# Fitting a minibinder to a bacterial ferredoxin

We began with an 87-residue minibinder whose first and third helices lay against a loop-rich face of its target, a bacterial ferredoxin. All structures and outcomes here were computed, and none was checked by experiment.

Target: MASKNVASVDKDICVACGACTKVCPRQAISIKNGCFSFVNADLCVGCGKCAGTCPADCISITPRIAV

Starting design: SKDDDLAAQAKNVKRQRKFTKKQIDRVKKSNSKNKKKLLKQLDDILDDSDKIQDKVNDGDLDKVIKMQEKTNDKLGDAVIQIAKDES

Structure prediction before any mutation:
């Protein structure tokens, strides 16, 4: 069953530091072409560890868009 | 396109460089016992950003991506250690 929430990255703010990839317990986050964080929604469980560590505050935990 | 990807890399290099300078200032103002090591790591990252910009200017996207991945790993380690030292 997919989690209710998922991490969402603002690509225009992200600095591609990679801190979020190192703290994700699901390994759901990768850095796309070295430019920004990409969240695999199938692996993410919405725990918020990435948002808590992001030094640019570019990651939010939002409800999944399943409408 | 390759040109769009290179433009994205140029924007990213600018953002990362500005962010890295902020982290240098943050470390200088801190009481971290790792201050000297962290400042060296962050300076190395700034040097990397200059080299990456050169490869962006050369249009060598594959090299840019490879170098950026290595730099991202360094920056992530530094950021996590900075936050750890402040807690």
């Amino acid at each position: 069953m997919a989690s209710k929430n998922v991490a969402s990255v603002d690509k225009d703010i992200c600095v591609a530091c990679g801190a979020c990839t190192k703290v994700c317990p699901r390994q759901a986050i990768s850095i796309k072409n070295g430019c920004f964080s990409f969240v695999n929604a199938d692996l993410c469980v919405g725990c918020g560890k990435c948002a808590g560590t992001c030094p640019a505050d570019c990651i939010s935990i939002t409800p999944r868009i399943a409408v | 396109s390759k040109d769009d990807d290179l433009a994205a890399q140029a924007k990213n290099v600018k953002r990362q460089r500005k962010f890295t300078k902020k982290q240098i200032d943050r470390v200088k103002k801190s009481n971290s016992k790792n201050k000297k090591k962290l400042l060296k790591q962050l300076d190395d990252i700034l040097d990397d950003s200059d080299k990456i910009q050169d490869k962006v200017n050369d249009g060598d996207l594959d090299k840019v991506i490879k170098m950026q991945e290595k730099t991202n790993d360094k920056l992530g380690d530094a950021v996590i250690q900075i936050a750890k030292d402040e807690s």

On binder helix 1, Q9, N12, R15 and Q16 hydrogen-bonded to the target's backbone, while F19 rested against target V15 and P55. On helix 3, N72 also bonded to backbone, L75, V79 and I80 supplied nonpolar contact, and D73 and D77 formed salt bridges with target K22.

## 1. F19M/G76Y

Binder F19 lay against target V15 and P55, and G76 shared a backbone hydrogen bond with target C17. Computed binding went down with these mutations. The binder could not be placed reliably, so the cause is uncertain, though tyrosine may have crowded a spot where glycine allowed close approach.

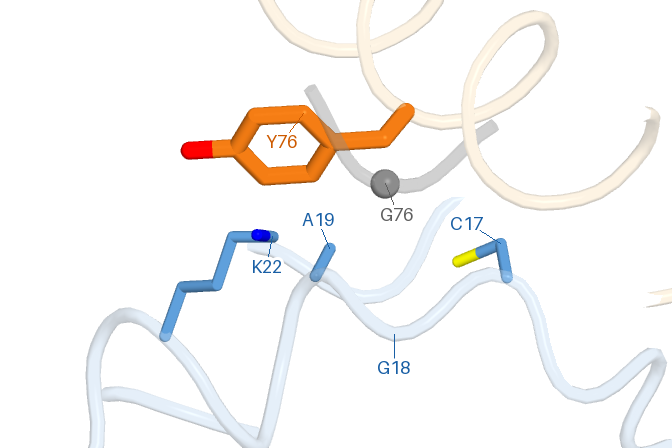
G76Y near target C17, G18, A19 and K22, with the old side chain gray, the new one orange and target residues blue. Each close-up shows one of several predicted models, with close polar atoms joined by dashes; some don't hold up in repeat predictions, and the text doesn't count them.

## 2. I65H/I80Q

Binder I65 touched target N33, and I80 touched target A19 and K22. Replacing both was predicted to be tolerated, without gain. The polar replacements only grazed those partners, suggesting that neither contact contributed much.

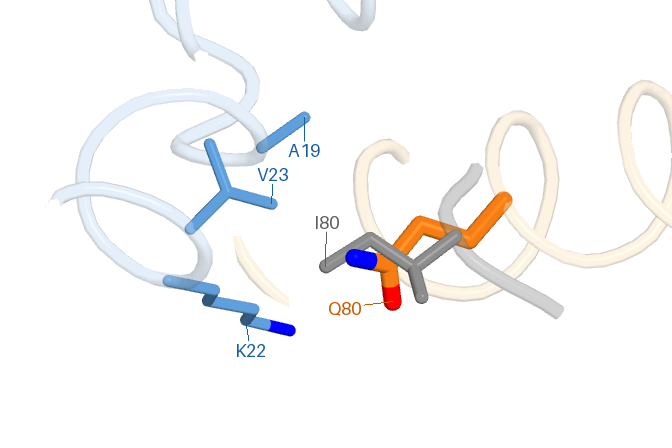
I80Q beside target A19, K22 and V23.

## 3. F19I/D73W

This step changed binder F19, which met target V15 and P55, and D73, which paired with target K22. Predicted affinity held about level. I19 kept the old partners and added target A56, while W73 leaned on target K22. Binder R15 and N72 gained contacts as Q9 and N12 lost some, perhaps an even trade.

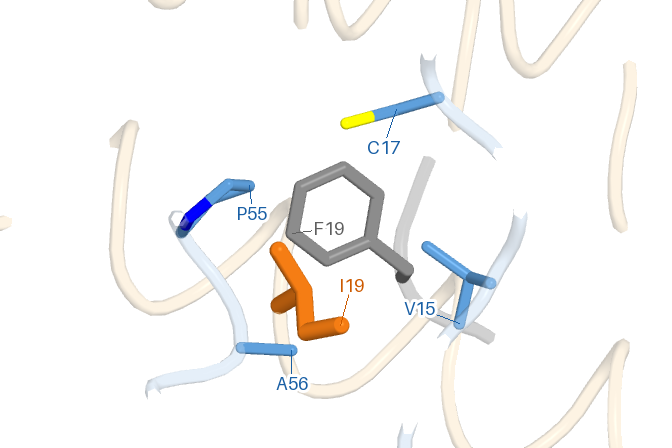
F19I among target V15, C17, P55 and A56.

## 4. A7K

Binder A7, on helix 1, had no lasting contact with the target. Computed binding hardly moved. Lysine found no steady partner either, as expected outside the interface.

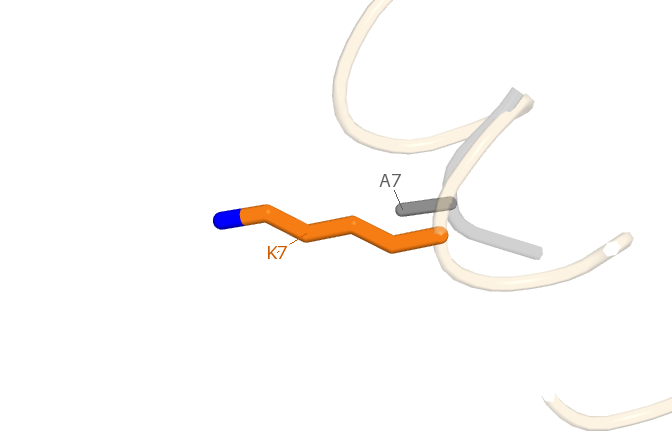
A7K, with no target residue near enough to draw.

## 5. Q9L/I65Y

Binder Q9 bonded to the backbone of target N33 and touched target C35, while I65 met target N33. The modelled interface was about as good as before. Leucine lost the hydrogen bond, but both new side chains kept the packing, which may have compensated.

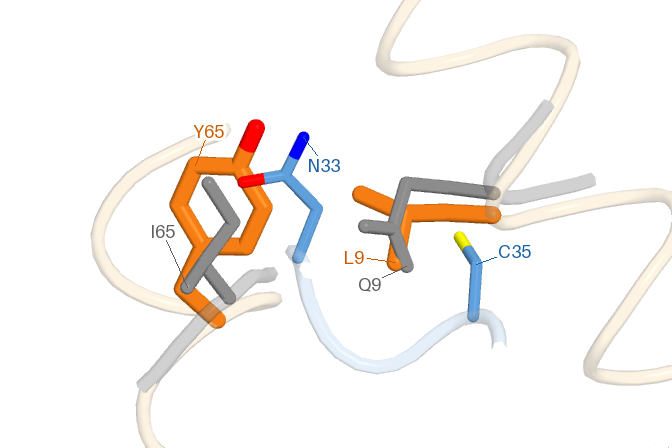
Q9L/I65Y alongside target N33 and C35.

## 6. D73W

Here binder D73, a salt-bridge partner of target K22, changed alone. The mutation was predicted to be tolerated. Tryptophan lay against that lysine, so the charge pair seemed replaceable, perhaps because binder D77 offered another.

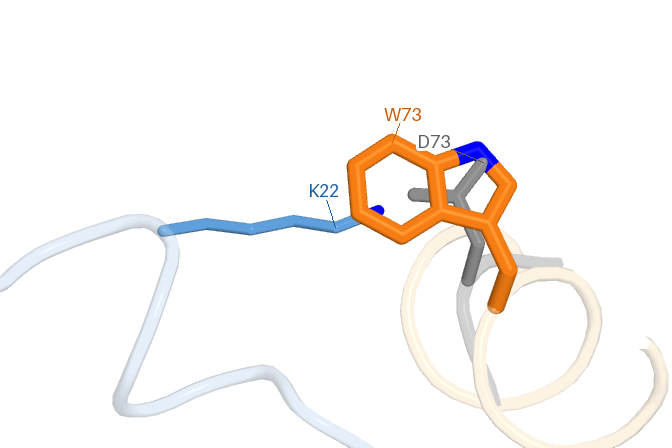
D73W next to target K22.

## 7. I65V

Binder I65 rested on target N33. Shortening it left predicted affinity essentially unchanged, and the starting design remained the parent sequence. Valine still reached that asparagine, so the extra carbon apparently mattered little.

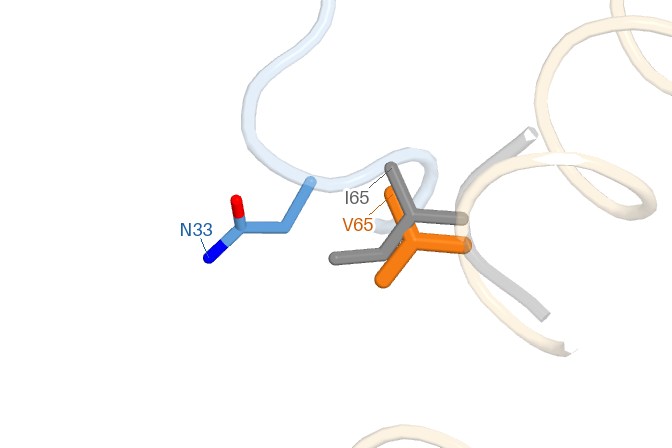
I65V beside target N33.

## 8. Q16K/E69K

Binder Q16 bonded to the backbone of target V15 and A16, whereas E69, on helix 3, had no steady partner. Computed binding went up sharply, and both mutations entered the parent sequence.

K16 only brushed target V15 and G34, and K69 made no lasting contact. Elsewhere, binder N12 gained a bond to the backbone of target C35, F19 reached target A56, and V79 reached target C17, while D73 lost its salt bridge. Subtle reseating or the added positive charge might have helped, but we cannot credit either mutation alone.

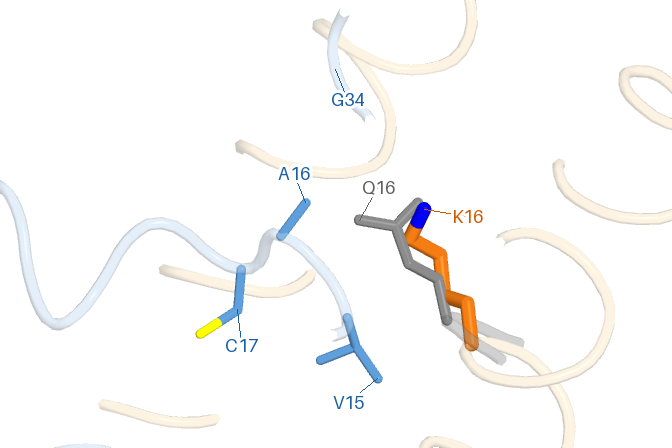
Q16K near target V15, A16, C17 and G34.

## 9. R15K

Binder R15 now bonded to the backbone of target K11 and C14 and lay against target D12 and I13. Predicted affinity fell steeply with lysine. It kept those backbone partners and added target D12, although binder V79 lost target C17. The contacts do not readily explain so large a drop; arginine's broad, flat guanidinium group may suit this loop better.

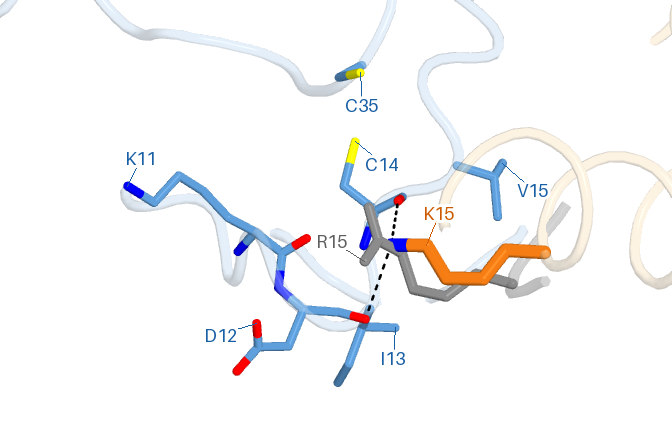
R15K along target K11 through V15 and C35.

## 10. K16H

Binder K16 made only glancing contact with target V15 and G34. Histidine was predicted to weaken binding greatly. It skimmed target V15, while binder N12 switched its bond from target C35 to G34, and R15 lost target K11 and D12. Position 16 may therefore act through its charge or its effect on neighbours.

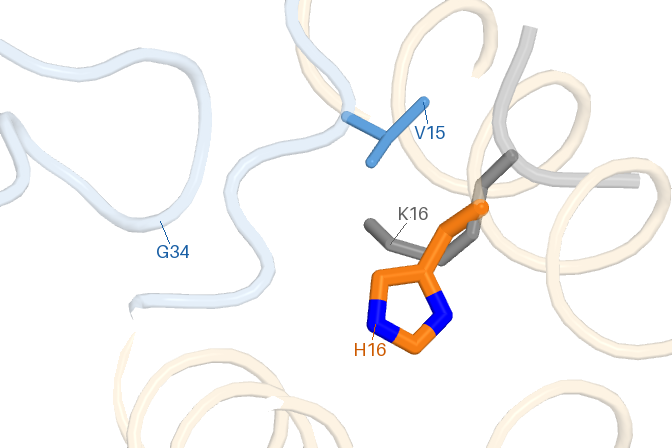
K16H facing target V15 and G34.

## 11. Q9W

Binder Q9 held the backbone of target N33 and touched target C35. With tryptophan, the modelled interface deteriorated badly. W9 kept both interactions and added packing against target N33, but binder V79 lost target C17. The bulky ring may have shifted the binder, though the local contacts showed no obvious defect.

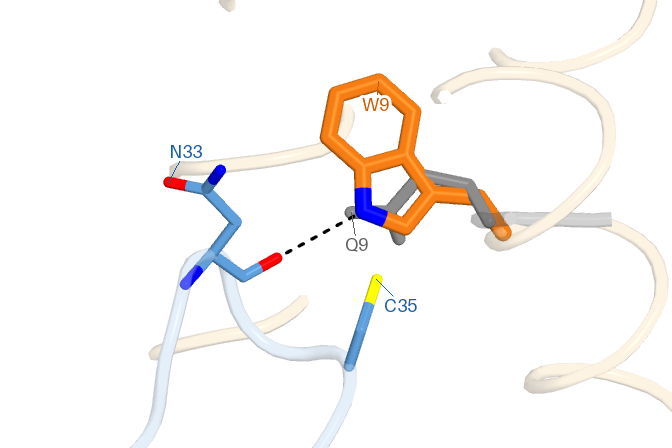
Q9W beside target N33 and C35.

## 12. N12I

Binder N12 touched target C35 and bonded to its backbone. Computed binding dropped a long way. Isoleucine exchanged that bond for nonpolar contact with target V15, A16 and C35, while binder R15 rearranged, losing its bond to target K11 and its packing against target D12 and I13. Branching so close to the helix backbone may have made an awkward fit.

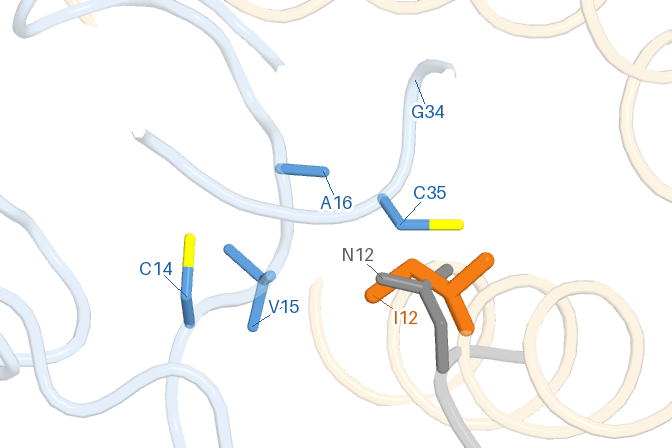
N12I among target V15, A16, G34 and C35.

## 13. Q9H/K16Q

Binder Q9 engaged target N33 and C35, and K16 lightly touched target V15 and G34. Together these mutations were predicted to be very damaging. H9 preserved the old contacts and Q16 bonded to the backbone of target V15, but binder N12 lost its bond to target C35. This echoed step 10 and fitted a preference for K16, although H9 could share the blame.

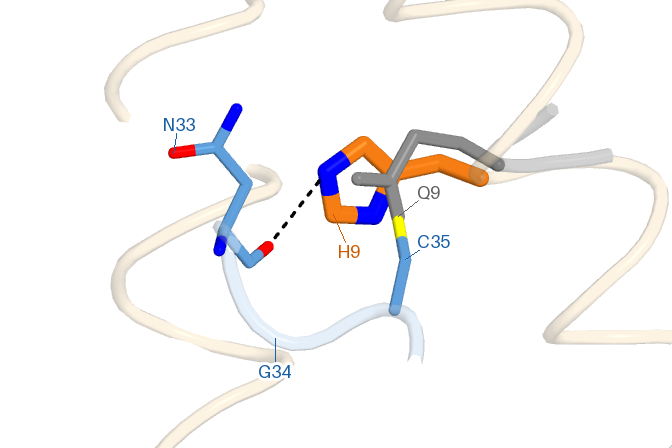
Q9H near target N33, G34 and C35.

## 14. Q9N/Q68H

Binder Q9 bonded to target N33, while Q68, on helix 3, just reached target G34. Predicted affinity fell substantially. N9 kept touching target C35 but lost the hydrogen bond, and H68 only grazed target N33 and G34. Asparagine may have been too short, but its effect was not isolated.

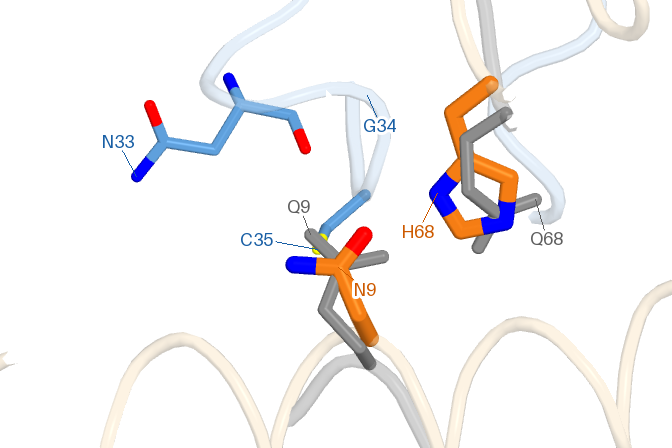
Q9N/Q68H around target N33, G34 and C35.

## 15. N12L

Binder N12 still lay against target C35 and bonded to its backbone. Leucine was predicted to strengthen binding and joined the parent sequence.

It covered target V15, A16 and C35, just as isoleucine had. This time, however, binder R15 kept target K11 and I13, and gained packing against target C14 and a bond to the backbone of target C35. Leucine branches farther from the main chain, which plausibly let it fill this nonpolar patch while leaving the arginine well placed.

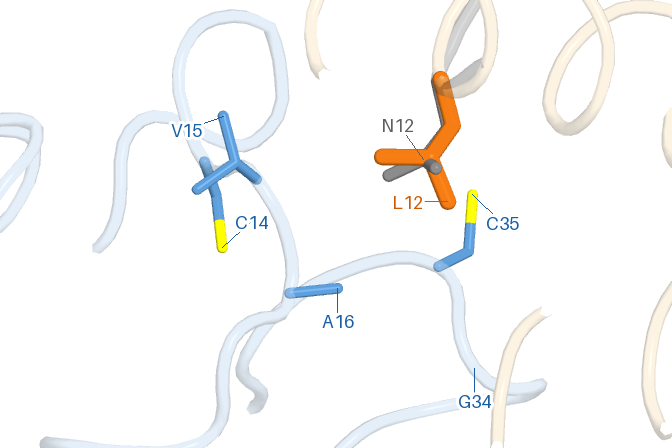
N12L among target V15, A16, G34 and C35.

## 16. Q9S

Binder Q9 retained its bond to target N33 and its contact with target C35. Computed binding went down, so the parent sequence stayed. Serine lost the bond and scarcely reached the cysteine, probably because it was too short.

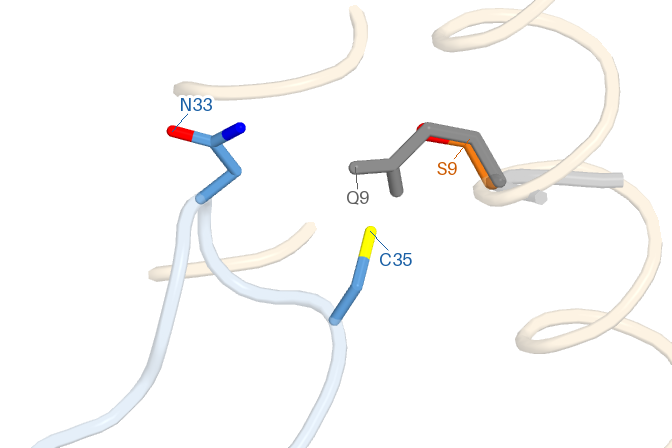
Q9S opposite target N33 and C35.

## What the predictions favor

The best design was Q16K/E69K/N12L, with a confidently modelled interface and far better predicted binding than the start.

Final design: SKDDDLAAQAKLVKRKRKFTKKQIDRVKKSNSKNKKKLLKQLDDILDDSDKIQDKVNDGDLDKVIKMQKKTNDKLGDAVIQIAKDES

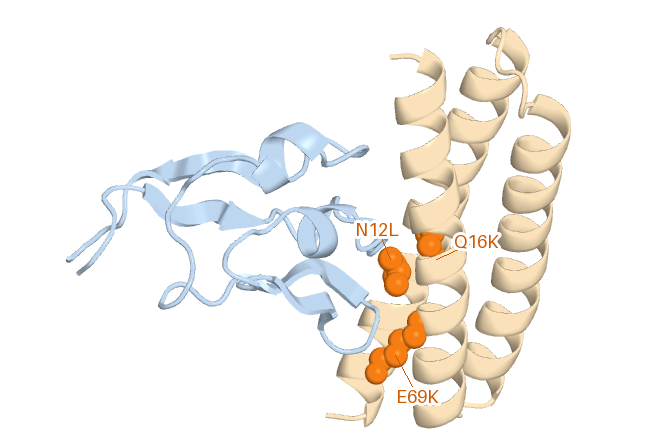
The final complex, with the target pale blue, the binder pale orange and the Q16K/E69K/N12L side chains as orange spheres.

The predictions favor a binder that hydrogen-bonds to this target's exposed backbone while covering the nonpolar patch around target V15. On binder helix 1, that means glutamine at 9, leucine at 12, arginine at 15 and a hydrophobic residue at 19. Lysines at 16 and 69 are favored as a pair, despite little direct contact. On helix 3, the modelled interface uses N72 for backbone bonds, L75 and V79 to cover target C17, and D77 to pair with target K22, though none of these was varied.

Binder positions 7, 65, 73 and 80 tolerated the changes tried in the starting design. The predictions argue against isoleucine at 12, lysine at 15, histidine at 16, tryptophan or serine at 9 and, less certainly, bulk at 76.